Biochemist: Our target is a diguanylate cyclase from Mycolicibacterium, possibly just one domain of it: MTLLHGLTALPVLEWMDVPVLGLARDGTIVFANWAFADMLGHTPELVLTLTYPEIFGPVTDGRSPIAAMQDNADHVVQLAHLDGTAVQAKVGGTLVVAEDELALTSFDDITEQFWVEEL

The starting binder is a nanobody, numbered sequentially along its chain: QVQLQESGGGLVQPGGSLRLSCAASGSTLIPDRMGWYRQPPGKQREWVATIVIAGLSNYADSVKGRFAISRDNAKNTVYLQMNDLKPEDTAVYYCNAILNLRRSWGQGTQVTVSS

Computed backbone of the complex, before any changes:
């Protein structure tokens, strides 16, 4: 009995309007839905070729990517857009599933709100 | 669910070439993502290269320009062509596949680059 019931939920994750990224324990990207990819100007297939540092920047403190996502819950992180600009996204909850081999994290793109507040 | 079998490892001199193969079986579905990782002696496993169904690929900086990943979807096999090998490329190379959020690993194949 794996996390999935979860295989039946995969189409729901793919179609959701909420950006969702799936990470393995070592930061490998195992899933990205259309909302996540669109936020960064990518497609889901292109996101699957990227590394954690290519999206989130260099790892500077030795934390695992999953631990970093858990620590950043409700905080704003900067993500790299395809066009070279930064996306400001509030990190939602991180669900760690399936023998600690997968973390699903949601995001809320607040880039427009971020720049308006700086005016 | 997906079983992965690597082949093509071995001993090679610096500047030499090897081609690794990884055959996927156990599923009729083509994995969404396949790739190569390596574990150098005494170090953690590190990512090397990724290829997706459509043929888009990406590489670790340390291997760009020297390694080429490709896949044959009809044979459900991924390849890693390794050129201009250096002693720091010495590692156990692991094939990896992602299908339906599940990640599968091969048994690994040893690559040793030494005089």

Where does it sit?

Structural biologist: Its CDR2 lies against the target's helix around E45 to T49 and the loop that follows. CDR3 covers the target's L7, L10 and the stretch from A24 to F31. All structures and binding effects here are computed, not measured.

Biochemist: Is the binder mutant R33K, L56G, N58D expected to keep, gain or lose binding?

Structural biologist: It is likely to lose a great deal, and no reliable pose emerges. In the starting nanobody, R33 in CDR1 hydrogen-bonds to the target's L48 backbone. In CDR2, L56 rests on target L46, while N58 hydrogen-bonds to target T49 and E54. Glycine removes a hydrophobic contact and aspartate may repel E54, but the effects cannot be separated.

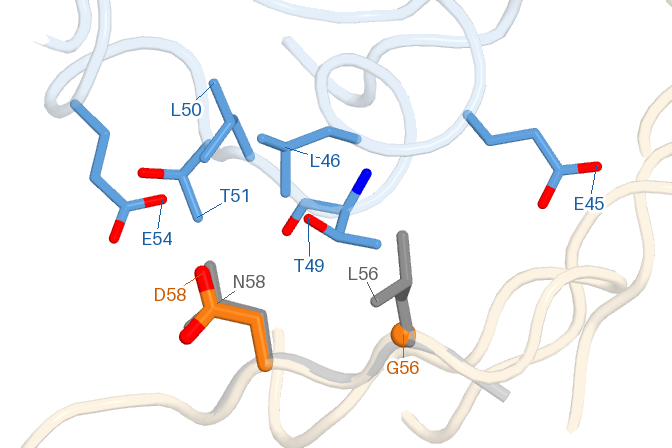
N58D and L56G overlaid on the earlier pose near target L46, T49 and E54, with old side chains gray, new ones orange and target residues blue. These views use one predicted model apiece and draw its polar contacts as dashes; a bond that most other predictions lack is treated as absent in the text.

Biochemist: Tell me what D32E, in CDR1, does to affinity.

Structural biologist: It raises predicted affinity, and this mutant becomes the working design. D32 has no lasting contact, whereas the longer glutamate grazes the target's L10 and L48. Extra reach may help, though such faint contacts hardly explain the gain.

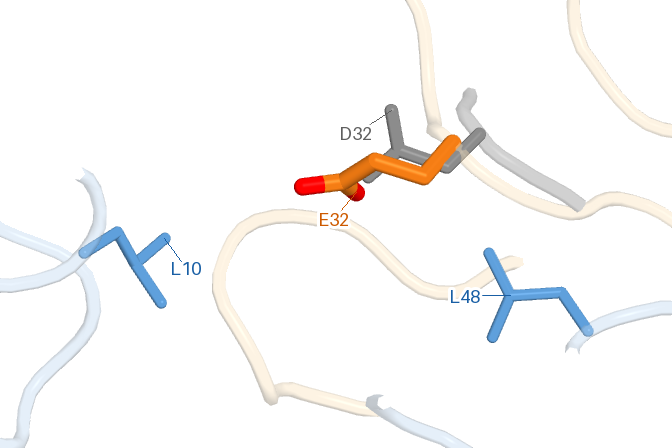
D32E with target L10 and L48.

Biochemist: Describe how A54S, in CDR2, binds compared with the working design.

Structural biologist: It binds more tightly in the model, so we carry it forward. Alanine hydrogen-bonds to the target's E45 only through its backbone. Serine keeps that bond and adds one from its hydroxyl, which plausibly outweighs the loss of packing between binder L56 and E45.

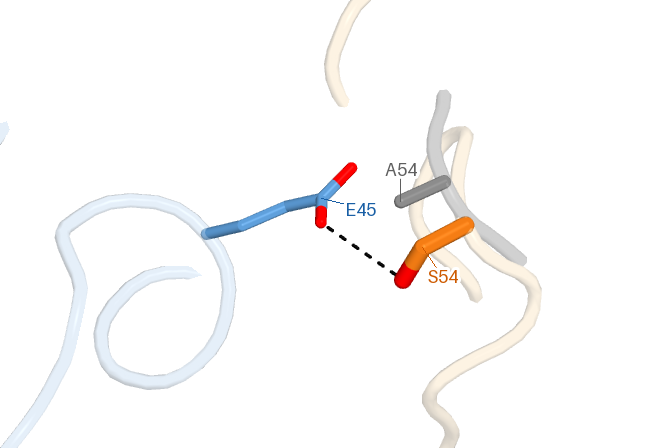
A54S with target E45.

Biochemist: Should the neighboring I53T keep, gain or lose binding?

Structural biologist: It is likely to keep it, and the working design stands. Isoleucine's backbone hydrogen bond to target E45 gives way to one from the threonine side chain, apparently an even exchange.

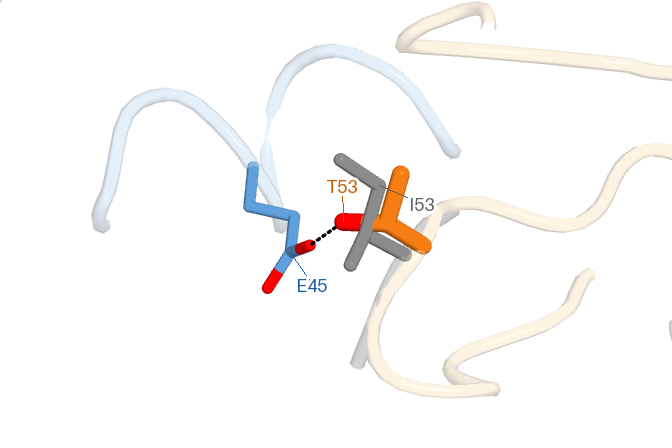
I53T with target E45.

Biochemist: What do L56V, N58D and R103Y together do to affinity?

Structural biologist: They lower it sharply in the prediction, and the nanobody docks differently. V56 and D58 hold none of the old CDR2 contacts. R103, in CDR3, forms salt bridges with target D26 and E101 and a hydrogen bond with T28. Tyrosine cannot supply that charge and ends up against target Q78, A80 and G84 to A86. Any of the three could drive the move.

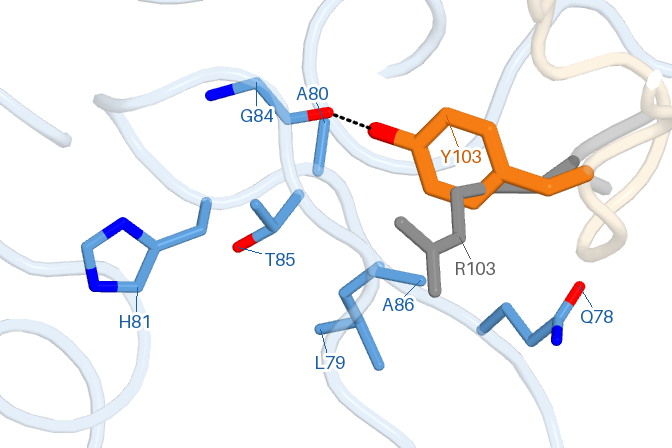
R103Y near target Q78, A80 and G84 to A86, with the old binder overlaid on the new pose.

Biochemist: How does the L56A, I98V, R103E mutant compare?

Structural biologist: It is predicted to bind far more weakly, with no dependable pose. Alanine shortens the side chain that meets target L46, and valine trims the CDR3 residue lying on target V30. Glutamate would put a negative charge beside the target's acidic D26 and E101. Repulsion is plausible, but this mutant does not isolate it.

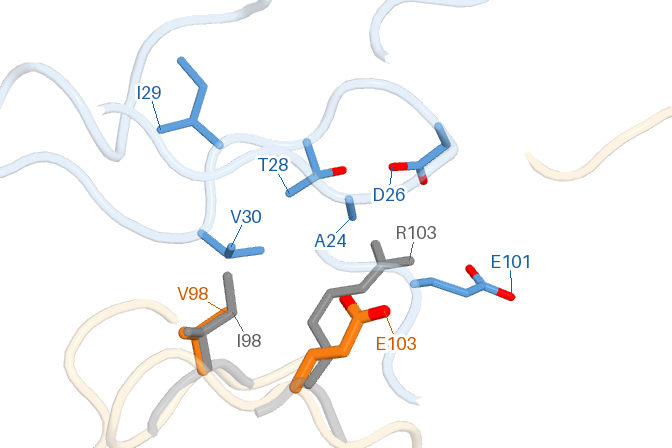
R103E and I98V overlaid on the earlier pose near target D26, T28, V30 and E101.

Biochemist: Is binding kept, gained or lost with E32P, T50P and S57G?

Structural biologist: Likely lost. Proline 32 gives up the light touch on target L48. Proline 50 and binder L56 now pack against target T49, while position 57 still just brushes it. The contacts say little about the decline, though two prolines and a glycine could disturb the binder's backbone.

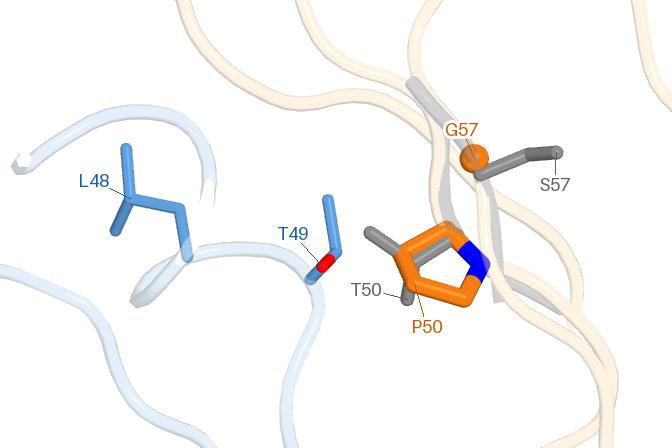
T50P and S57G with target L48 and T49.

Biochemist: Tell me what S57T does to affinity.

Structural biologist: It lowers the predicted affinity. Serine, in CDR2, only skims target T49, and threonine makes no consistent contact. So small a difference leaves the drop unexplained.

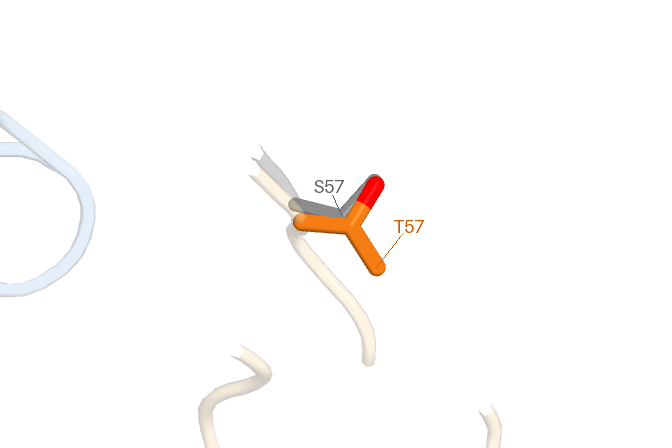
S57T, with no target residue near enough to be drawn.

Biochemist: Describe how L56Q binds relative to the working design.

Structural biologist: Far more weakly, by prediction, and it cannot be placed with confidence. Glutamine is close to leucine in size but polar, so I infer that target L46 needs a hydrophobic partner. Losing L56 might also account for the earlier mutants carrying glycine, valine or alanine here, though that does not clear their other mutations.

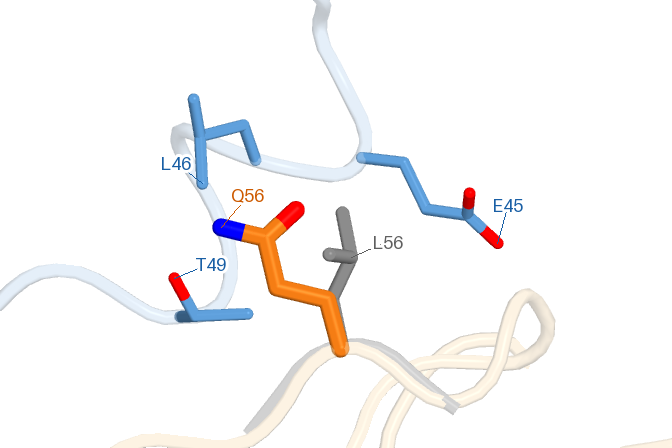
L56Q overlaid on the earlier pose near target E45, L46 and T49.

Biochemist: Should V52L, I98L and R103Q together keep, gain or lose binding?

Structural biologist: They are likely to lose much of it. L52, in CDR2, still meets target E45 and T49, and L98 still meets V30. Q103 lies on target T28 and V30 without arginine's salt bridges or hydrogen bond. Binder R33 and L56 gain contacts, but S54 loses its backbone bond to E45. I suspect the missing charge, although the leucines could contribute.

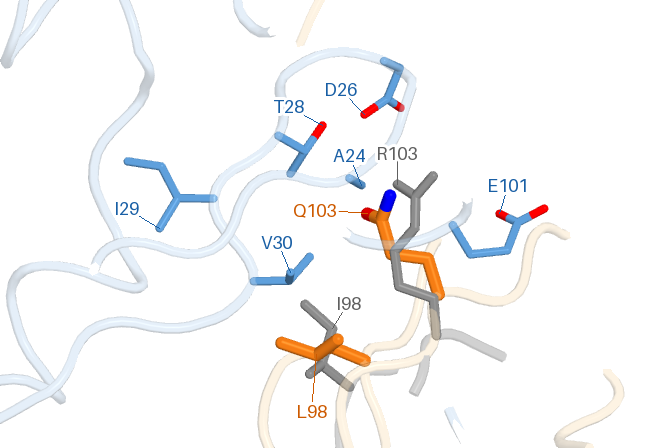
R103Q and I98L with target D26, T28, V30 and E101.

Biochemist: What happens to affinity with I53T, I98V and N100L?

Structural biologist: Predicted affinity rises, and all three join the working design. T53 hydrogen-bonds to target E45, V98 keeps the contact with V30, and binder E32 settles against L48. In CDR3, leucine replaces a polar asparagine against target L7, a more natural match. I53T alone made no difference, which points to the CDR3 mutations or the combination, without singling one out.

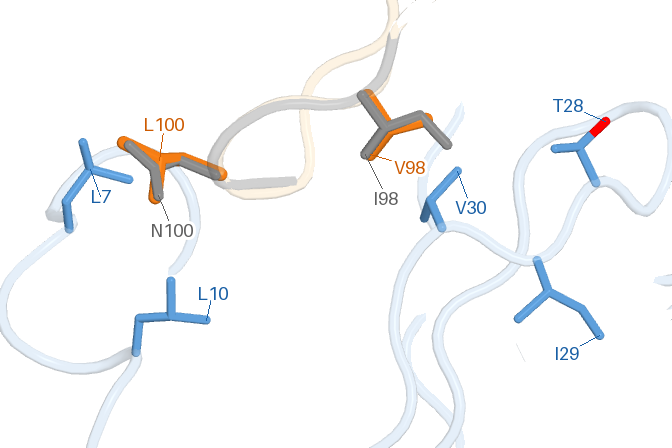
I98V and N100L with target L7, L10 and V30.

Biochemist: On this background, how does S57T compare?

Structural biologist: It is modelled to bind about as well as the working design, which keeps serine. Either residue just grazes target T49. Binder V52 gains contact with target L48, while T53 loses its bond to E45. The effect of S57T seems to depend on its surroundings.

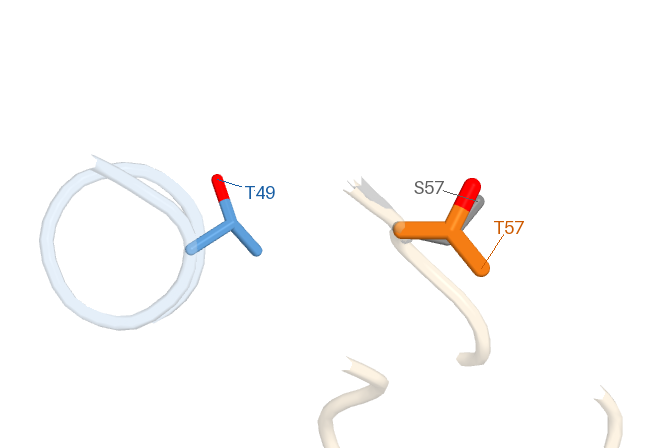
S57T with target T49.

Biochemist: Is V52H expected to keep, gain or lose binding?

Structural biologist: It is likely to lose heavily, and no convincing pose appears. Valine nestles against the target helix at E45 and T49. A larger, polar ring probably does not fit there.

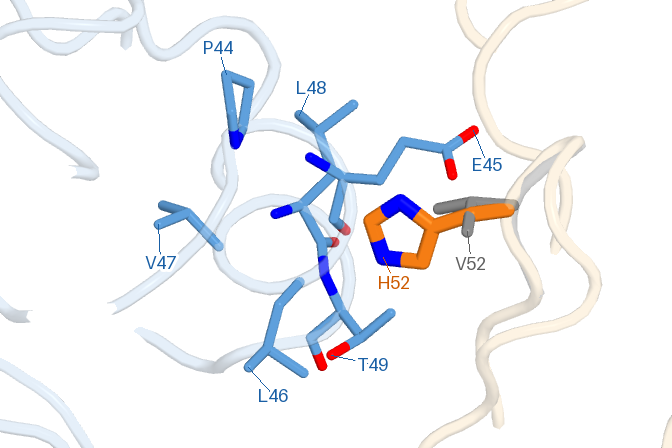
V52H overlaid on the earlier pose beside target P44 to T49.

Biochemist: Tell me what V52A, S54R and L100W do to affinity.

Structural biologist: They lower it greatly in the model, leaving the pose uncertain. Alanine would fill less space against target E45 and T49, arginine removes the hydroxyl that bonds to E45, and tryptophan adds bulk at L7. Even a charge complementary to E45 does not rescue this combination.

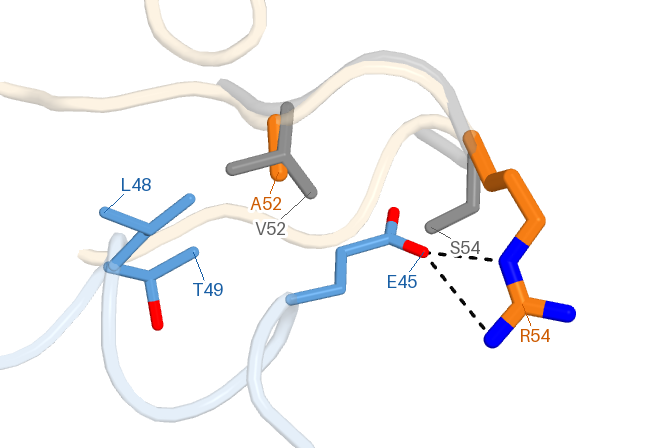
V52A and S54R with target E45, L48 and T49.

Biochemist: Describe how L100V binds against the working design.

Structural biologist: About equally, by prediction, so leucine stays. The shorter valine leaves target L7 and only brushes L10, suggesting that close packing on L7 is dispensable.

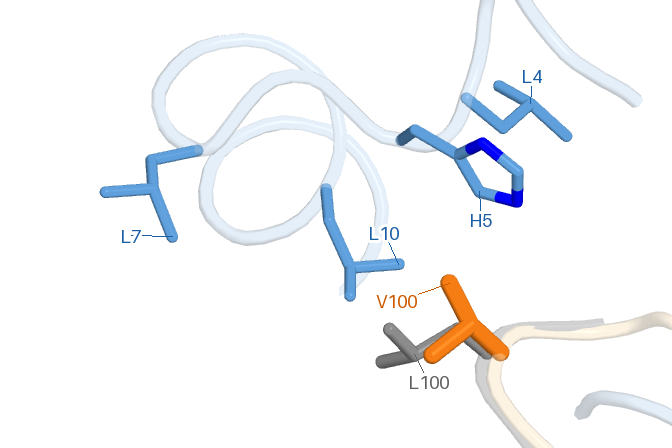
L100V with target L7 and L10.

Biochemist: Does R102L, in the binder's CDR3, keep, gain or lose binding?

Structural biologist: It likely keeps it and is not adopted. Arginine has no stable partner, while leucine reaches the target's L3. That hydrophobic contact, close to the end of the target chain, seems to add little.

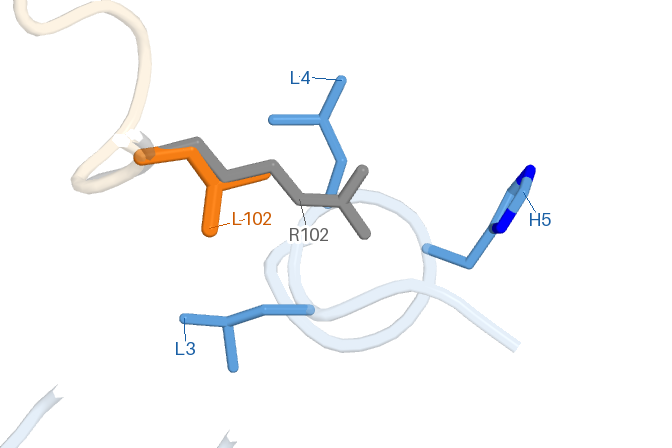
R102L with target L3, L4 and H5.

Biochemist: What do T53G, L56G and R102Y do to affinity?

Structural biologist: Predicted affinity falls steeply, with no trustworthy pose. The glycines remove the side chains that meet target E45 and L46, while tyrosine replaces an arginine with no steady partner. Given L56Q, losing that leucine could be enough, but the others may share the blame.

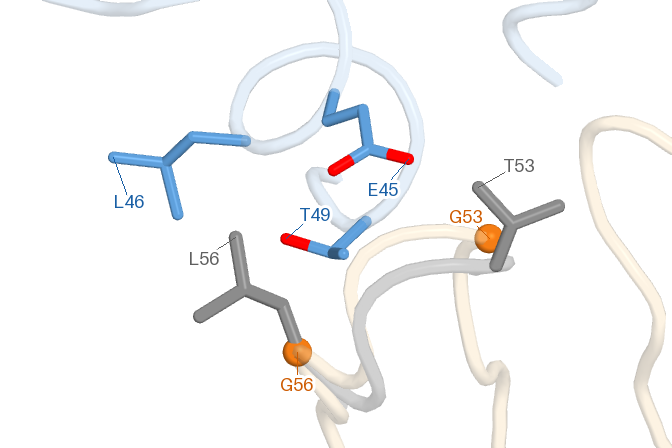
L56G and T53G overlaid on the earlier pose near target E45, L46 and T49.

Biochemist: How does R33S bind compared with the working design?

Structural biologist: More weakly in the model, so arginine stays. Serine is presumably too short to hydrogen-bond to the target's L48 backbone. Binder E32 also loses its packing on L48, and R103 its packing on target V30, so R33 may help seat the wider interface.

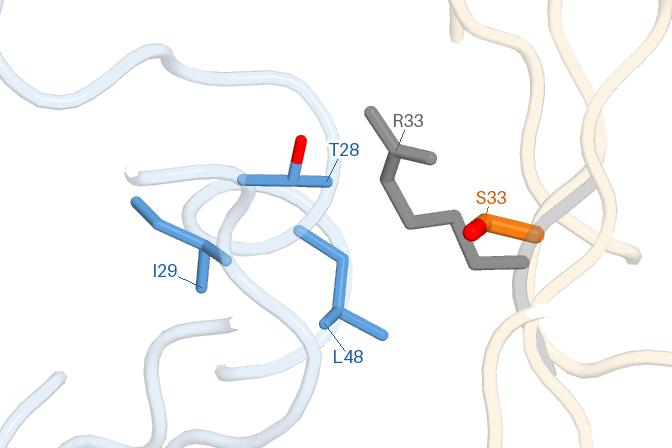
R33S with target T28, I29 and L48.

Biochemist: Which design is best overall?

Structural biologist: The one carrying D32E, I53T, A54S, I98V and N100L. It is predicted to bind far better than the starting nanobody, with moderate confidence in its interface. Its sequence is: QVQLQESGGGLVQPGGSLRLSCAASGSTLIPERMGWYRQPPGKQREWVATIVTSGLSNYADSVKGRFAISRDNAKNTVYLQMNDLKPEDTAVYYCNAVLLLRRSWGQGTQVTVSS

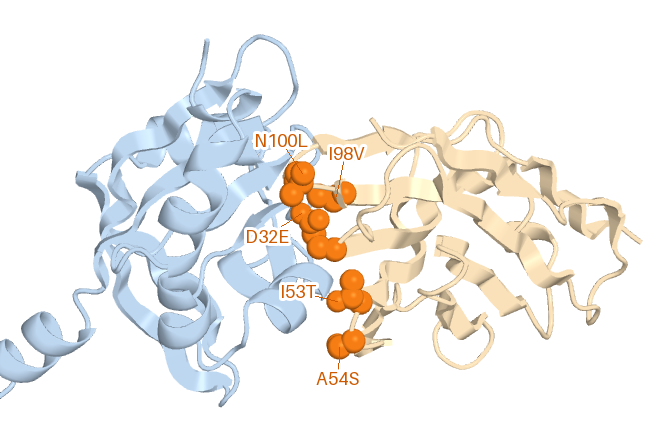
The final complex, with the target pale blue, the binder pale orange and side chains that differ from the start as orange spheres.

Biochemist: What does this target want from a binder?

Structural biologist: The predictions favor a close fit along the target's E45 to T49 helix. That means leucine at binder position 56 against L46, a compact valine at 52, and serine at 54 to hydrogen-bond to E45. They also favor long side chains near target L48, with arginine at 33 reaching its backbone and glutamate at 32 beside it.

In CDR3, they favor modest hydrophobic residues at 98 and 100, near the target's V30, L7 and L10. R103, paired with target D26, and N58, bonded to target T49 and E54, look worth keeping, though neither is changed alone. Binder Y37, W47 and L101 also make contacts but are untested, while 53 and 102 tolerate some change.

The models argue against a polar residue at 56, a bulky ring at 52 and a short side chain at 33. Less certainly, they disfavor shrinking 56, removing the positive charge at 103, or placing an acid at 58.